# Side-chain substitutions in a minibinder against NrdI

The site on this target mixes acidic side chains, exposed aromatic rings and loops whose backbone offers hydrogen bonds. A binder has to cover the nonpolar patches without leaving the polar groups between them buried and unpaired. The target is NrdI from Enterococcaceae, the flavoprotein that helps assemble class Ib ribonucleoside-diphosphate reductase, and the binder is a helical protein of 78 residues. All structures are computed, and every outcome is a prediction based on a modeled interface score, not a measurement.

Target sequence: MLIVYLTLTGNTRRFVKKLEMDSLEIDSMNPFVQVDQPFVLVAPTYDIEATECINDFIEHENNLEHLKGVIGGGNLNFGDLFVFTAKDLSKEYDSDLLYSFEYSGTDVDVQNIKDIIEKLD

Starting binder sequence: PPGMTPERKKKFVELATAKIGAAVDKQLGPENAEESRETTAIIVLSALGFFQRYSDKFDLNSDKDMKKVINMFADNAQ

Folding the sequences together gives this model.
């Protein structure tokens, strides 16, 4: 399983590195990368001005056909808007929201996501 | 449909840049000052967009709510 992610301040990258899985970091400069393999998308929580490159990546070529789920990183100070970017992506692309974590995640978050990803494959 | 006045947007941007910028500077470190400045600008735009998008939850005319949203995004950036 490939882990595709966007990071602004490194929280998402720190989390993804703990997974010890193959990963692809995307950014706003060039999101147009075709992956041709199953992937999970890890999104930070920001409004569209910071995250629209995620939409560009998913919609590029055949990438949407390989999307297996979305994971959100954020903080609970957002209340019911916690991980709203990942929730928006899950709704827009009809993809399951697999997990949500705060900041760079805990060891429990890492293990839970590893377990979820194993069951997807 | 009415957004914030230009004066309130300027106030938002100034307060957000200071608060979010401090958080981003801490995360990226002093050697990445240009990247920190660019990242801060993007997050500030995102925070402003969020504040306006959720005006049913946050009062655009409230300085308390403005600071709350700024702090939420600064906390998110840490």
């Amino acid at each position: 399983m490939l882990i595709v992610y966007l990071t602004l301040t490194g929280n998402t990258r720190r989390f993804v590195k703990k997974l010890e899985m193959d990963s692809l970091e995307i950014d706003s400069m060039n999101p147009f990368v075709q992956v041709d393999q199953p992937f999970v998308l890890v999104a930070p929580t920001y409004d569209i001005e910071a995250t629209e490159c995620i939409n560009d990546f998913i919609e590029h070529e055949n990438n949407l056909e390989h999307l297996k789920g979305v994971i959100g990183g954020g903080n609970l100070n957002f209340g019911d808007l916690f991980v709203f970017t990942a929730k928006d992506l899950s709704k827009e692309y009809d993809s399951d929201l697999l997990y949500s974590f705060e900041y760079s995640g805990t060891d429990v978050d890492v293990q839970n996501i590893k377990d979820i990803i194993e069951k997807l494959d | 449909p009415p957004g914030m006045t230009p004066e309130r947007k300027k106030k938002f941007v100034e307060l957000a840049t200071a608060k979010i910028g401090a958080a981003v500077d801490k995360q990226l470190g002093p050697e990445n000052a240009e990247e920190s400045r660019e990242t801060t600008a993007i997050i500030v735009l995102s925070a402003l967009g969020f504040f306006q998008r959720y005006s049913d939850k946050f009062d655009l005319n409230s300085d308390k709510d403005m600071k709350k949203v700024i702090n939420m995004f600064a906390d998110n950036a840490q």

Each round makes a substitution in the binder and compares it with the parent sequence, the best design up to that point.

## Round 1: D75P

Binder D75, in helix 3, hydrogen-bonds to target N77 and Y103 and also lies against Y103. Proline here is inferior by the score. It only grazes Y103, and the neighboring binder N76 loses its contacts with target T45, N75 and F78. Proline cannot replace the side-chain hydrogen bonds, and its ring probably distorts the local backbone.

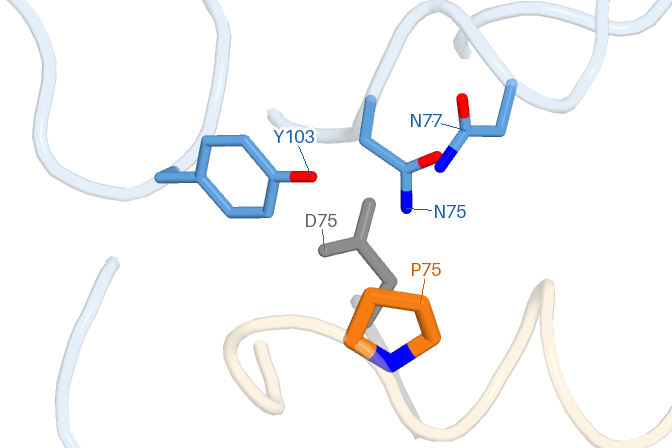
D75P near target N75, N77 and Y103, with the old side chain in gray, the new one in orange and target residues in blue. The close-ups each come from a single predicted structure, whose polar contacts are dashed; the description keeps to bonds found in a majority of the models.

## Round 2: F73N

Binder F73, in helix 3, rests against target Y46 and F78. The asparagine variant is superior by the score and becomes the parent sequence. N73 hardly reaches F78, and binder D75 no longer packs against target Y103. These losses do not explain the gain, though a smaller residue may let the helix settle more comfortably.

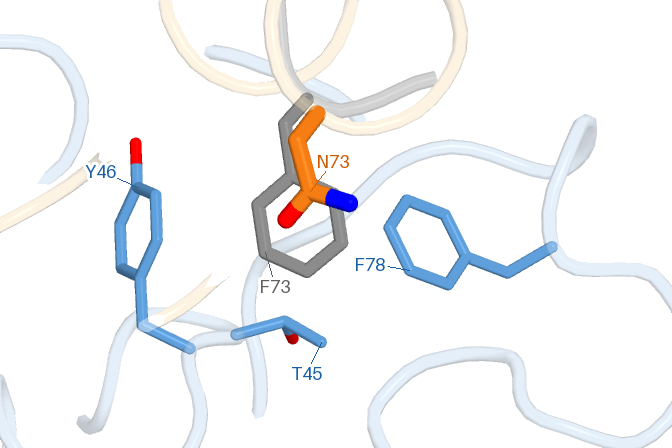
F73N beside target T45, Y46 and F78.

## Round 3: Q27W

In helix 1, binder Q27 contacts target T9 and hydrogen-bonds to target R14. By the score, tryptophan is inferior. It merely brushes target T9, N11 and R14, and hydrogen bonds around the binder's C-terminus rearrange, some lost and others gained. The rigid indole seems a poor replacement for a flexible amide that can accept a bond from arginine.

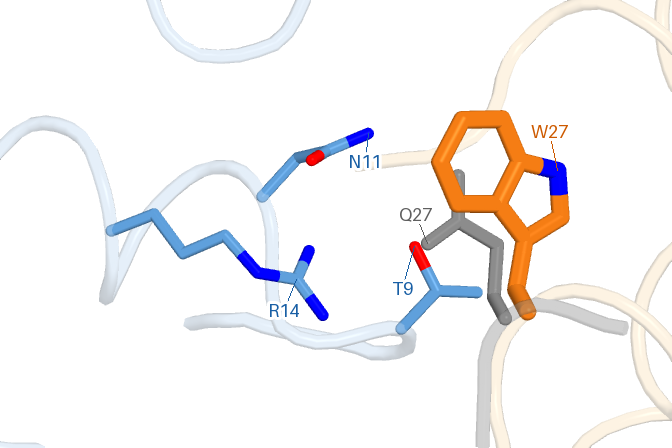
Q27W with target T9, N11 and R14.

## Round 4: L45Q

Binder L45, in helix 2, lies against target E49. The glutamine variant is comparable by the score, so leucine stays. Q45 keeps the same contact, and binder S46 now touches target Y46. This position apparently accepts either a polar or a nonpolar side chain of moderate size.

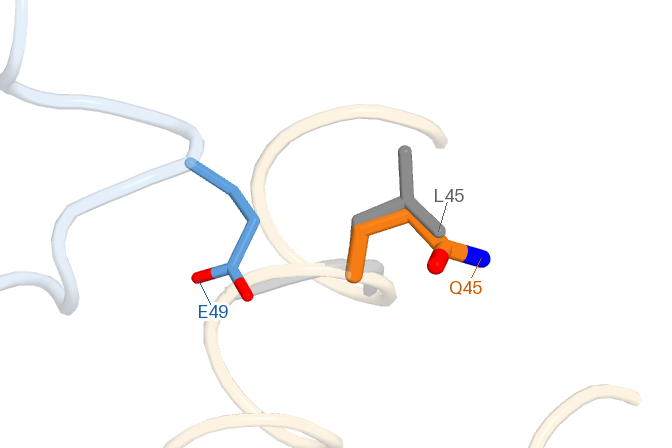
L45Q next to target E49.

## Round 5: G49E

Binder G49, in helix 2, makes only marginal contact with target D47 and E49. Glutamate proves inferior by the score. It presses against both residues and hydrogen-bonds to the backbone of target E49, but brings its negative charge close to their carboxylates. Repulsion and added bulk plausibly outweigh the new bond.

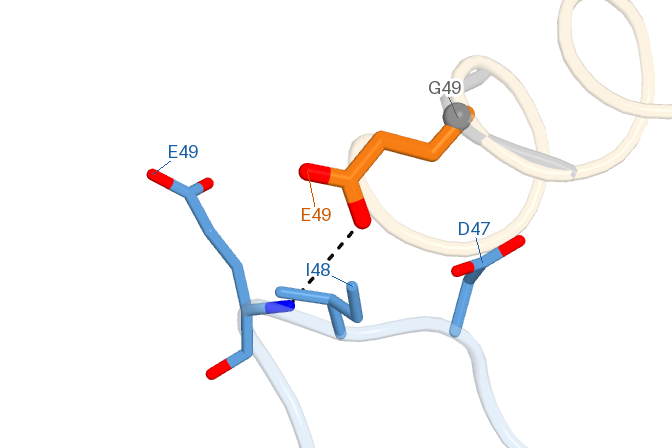
G49E with target D47, I48 and E49.

## Round 6: M72R

Binder M72, in helix 3, packs against target F78. With arginine, the design is inferior by the score. R72 retains that contact, reaches target N77 and hydrogen-bonds to its backbone. The contacts alone do not account for the decline, but placing a charge against a nonpolar ring may cost more than the bond returns.

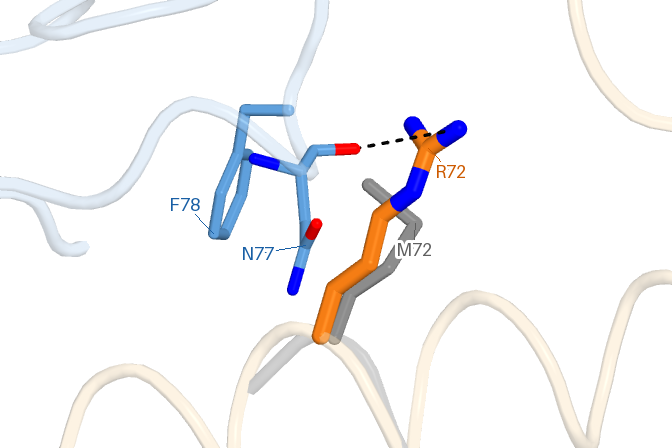
M72R beside target N77 and F78.

## Round 7: G49Y

Tyrosine now replaces binder G49, which scarcely meets target D47 and E49. The score rates this variant inferior to the parent sequence. Y49 lies against both acids, and binder S46 gains contact with D47. Since neutral tyrosine and charged glutamate both lose ground, repulsion cannot be the whole explanation. A large side chain here probably crowds the acids or shields them from water.

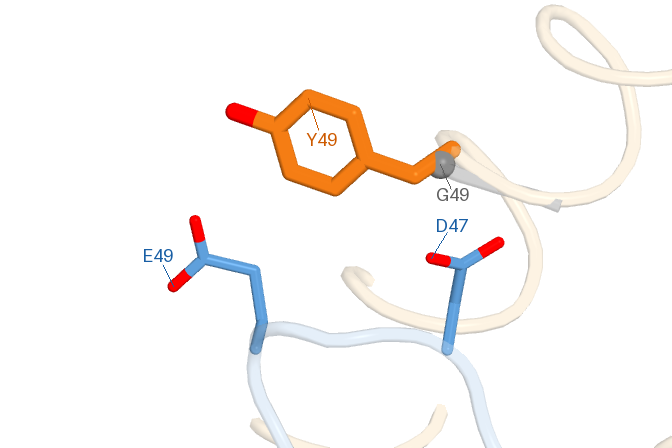
G49Y with target D47 and E49.

## Round 8: S46G

Binder S46, in helix 2, hydrogen-bonds to the backbone of target D47. Glycine is far inferior by the score. The bond disappears, leaving only faint contact with target D47 and E49. The hydroxyl likely anchors the helix to this target loop, and glycine may also destabilize the helix itself.

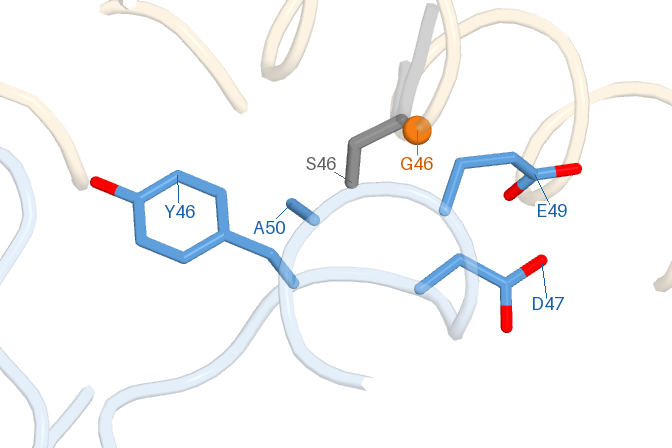
S46G near target Y46, D47, E49 and A50.

## Round 9: N76Q

In helix 3, binder N76 hydrogen-bonds to target N75 and the backbone of target T45, and touches target F78. Glutamine is superior by the score and joins F73N in the parent sequence. Q76 packs against target T45, Y46, G74 and F78. It bonds to both the side chain and backbone of target N75, while its own backbone bonds to Y46. The extra methylene appears to fill the recess better while keeping an amide available, offsetting the lost bond to T45.

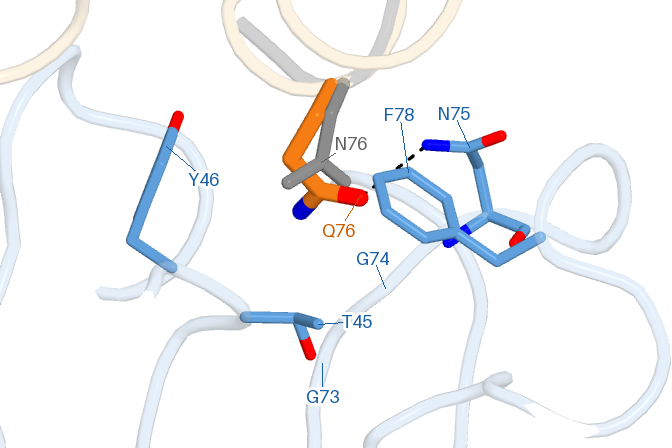
N76Q among target T45, Y46, G73, G74, N75 and F78.

## Round 10: Y54R

Binder Y54, in the loop after helix 2, contacts target L81. By the score, the arginine variant is superior, and it is carried forward. R54 gives up L81 and forms a salt bridge with target D47. Binder F50 and R53 now pack against D47, and R53 exchanges its salt bridge with target D88 for one with target E49. Additional positive charge probably suits this acidic patch better than an aromatic ring does.

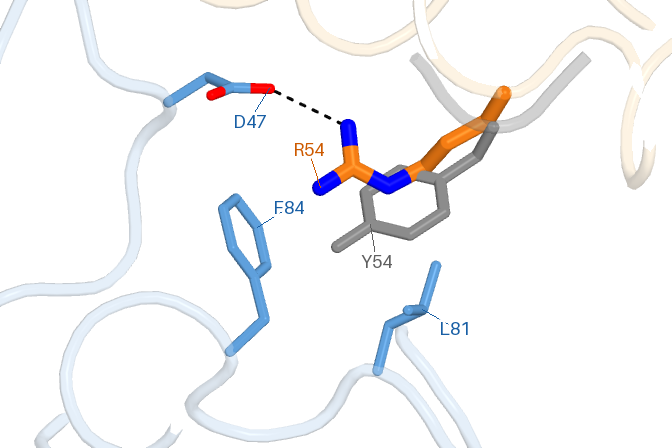
Y54R with target D47, L81 and F84.

## Round 11: F50I

Binder F50, in helix 2, touches target D47, F78, L81 and F84. Shrinking it to isoleucine gives a design that is inferior by the score. I50 keeps only D47 and F84. Binder R54 and F58 pick up contact with L81, but binder Q27 loses its bond to target R14. The shorter, branched side chain seems unable to span the hydrophobic patch that the ring covers.

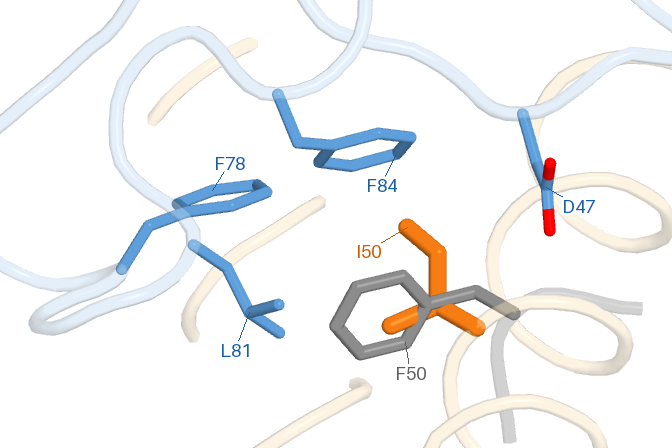
F50I with target D47, F78, L81 and F84.

## Round 12: N73R

Binder N73 only skims target Y46 and F78. Arginine here is far inferior by the score. R73 packs against both rings and hydrogen-bonds to the backbone of target T45. However, binder Q76 changes its contacts, and binder V24 and Q27 no longer touch target T9. Together with round 2, this suggests that large residues at position 73 disturb the wider fit despite making more local contact.

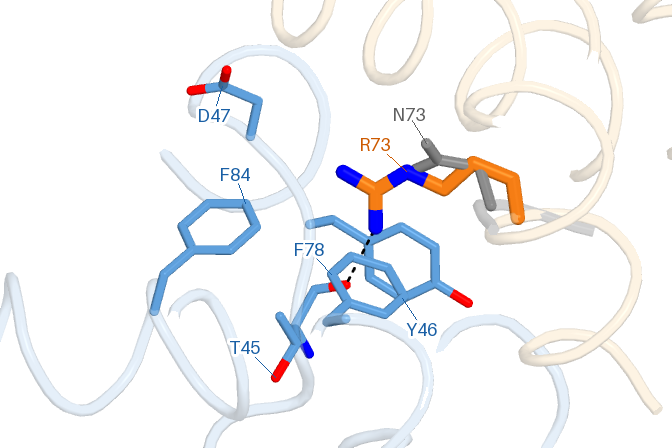
N73R among target T45, Y46, D47, F78 and F84.

## Round 13: S46R

Binder S46, hydrogen-bonded to the backbone of target D47, is changed to arginine. The result is far inferior by the score. No reliable binding geometry emerges, so new contacts cannot be assigned. Arginine is probably too large despite the nearby acids, and like glycine it removes the short hydroxyl side chain.

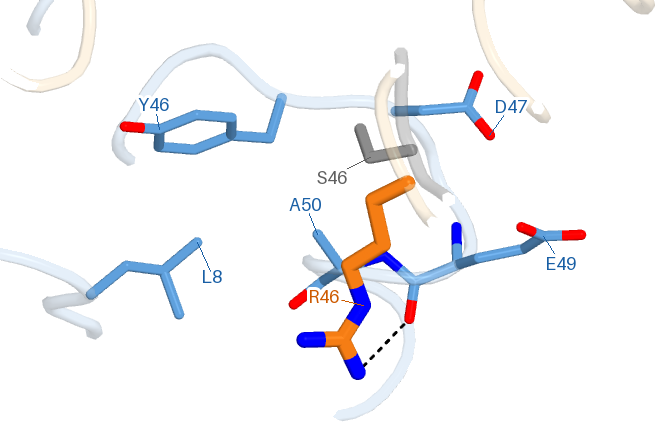
S46R with target L8, Y46, D47, E49 and A50.

## Round 14: Q27W

Q27W is applied to the current parent sequence, in which binder Q27 still touches target T9 and bonds to target R14. This time the variant is far inferior by the score. W27 lies against R14 without a hydrogen bond. Packing is also lost between binder V24 and target T9, binder F50 and target D47, and binder Q76 and target T45. As in round 3, the indole seems to shift the interface well beyond its own position.

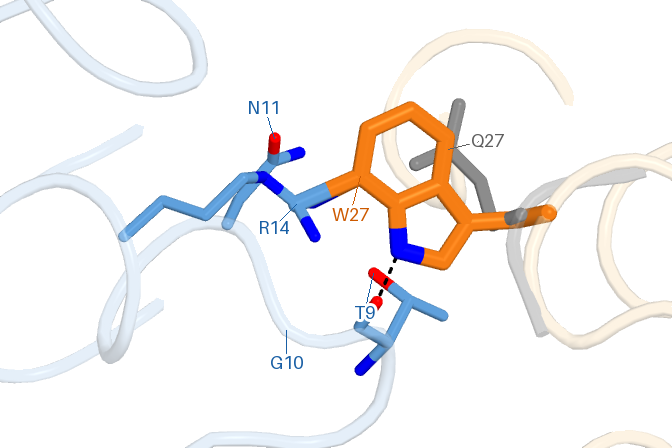
Q27W near target T9, G10, N11 and R14.

## Round 15: L28F

Binder L28, in helix 1, rests on target T9. The score finds phenylalanine about equivalent, and leucine is retained. F28 makes the same contact, so the larger ring apparently finds no further useful surface.

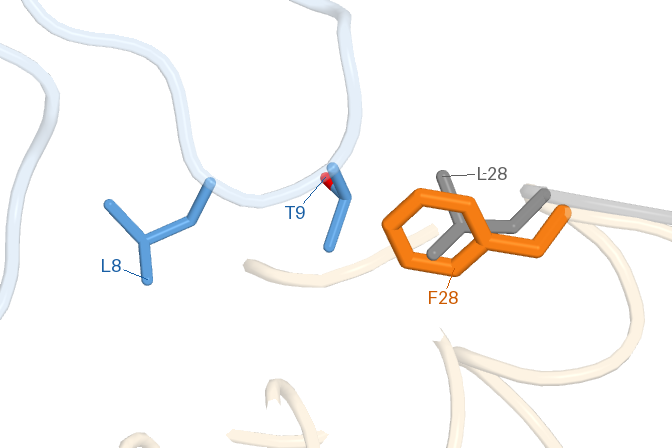
L28F beside target L8 and T9.

## Round 16: T39F

Binder T39, in helix 2, packs against target L8. The phenylalanine variant is inferior by the score. F39 still touches L8 and gains no other partner. The contacts leave the decline unexplained, although the ring may be too bulky for this spot.

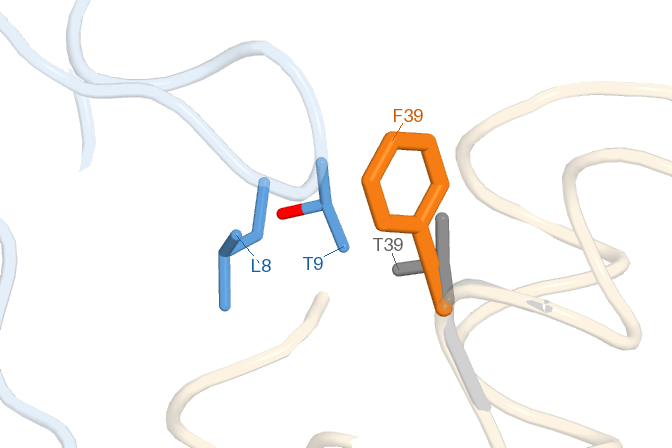
T39F beside target L8 and T9.

## The final design

The best design carries F73N+N76Q+Y54R. It is far superior to the starting binder by the score, and its interface is predicted with confidence.

Final binder sequence: PPGMTPERKKKFVELATAKIGAAVDKQLGPENAEESRETTAIIVLSALGFFQRRSDKFDLNSDKDMKKVINMNADQAQ

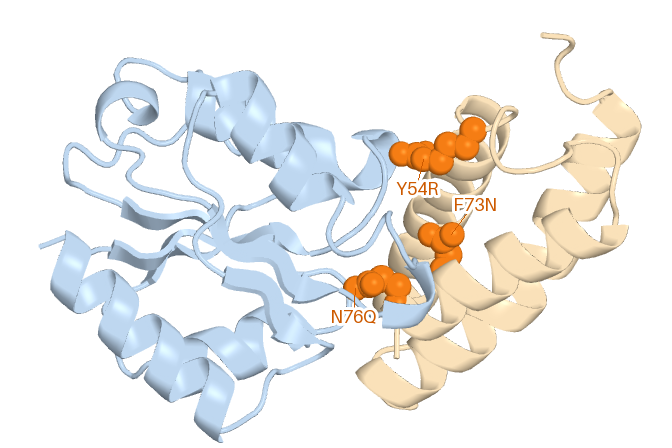
The final complex, with the target in pale blue, the binder in pale orange and the side chains that differ from the start as orange spheres.

## What the predictions favor at this site

Around target D47 and E49, the predictions favor serine at binder position 46 to bond to the D47 backbone, glycine at 49, and arginine at 54, which joins binder R53 in pairing with the acids. The hydrophobic patch of target F78, L81 and F84 is better covered by phenylalanine than isoleucine at 50, and methionine is preferred to arginine at 72.

Helix 3 does best with a compact asparagine at 73, aspartate at 75 to bond to target N77, and glutamine at 76 to reach the recess by target T45, Y46 and N75. In helix 1, glutamine at 27 supplies the bond to target R14. Binder positions 28 and 45 tolerate the alternatives tried.

The predictions disfavor bulky residues at binder positions 27, 39, 46, 49 and 73, glycine at 46, proline at 75, and added negative charge beside the target's acids. An extra contact or hydrogen bond does not by itself improve predicted binding, because the side chain must also suit the space and chemistry around it.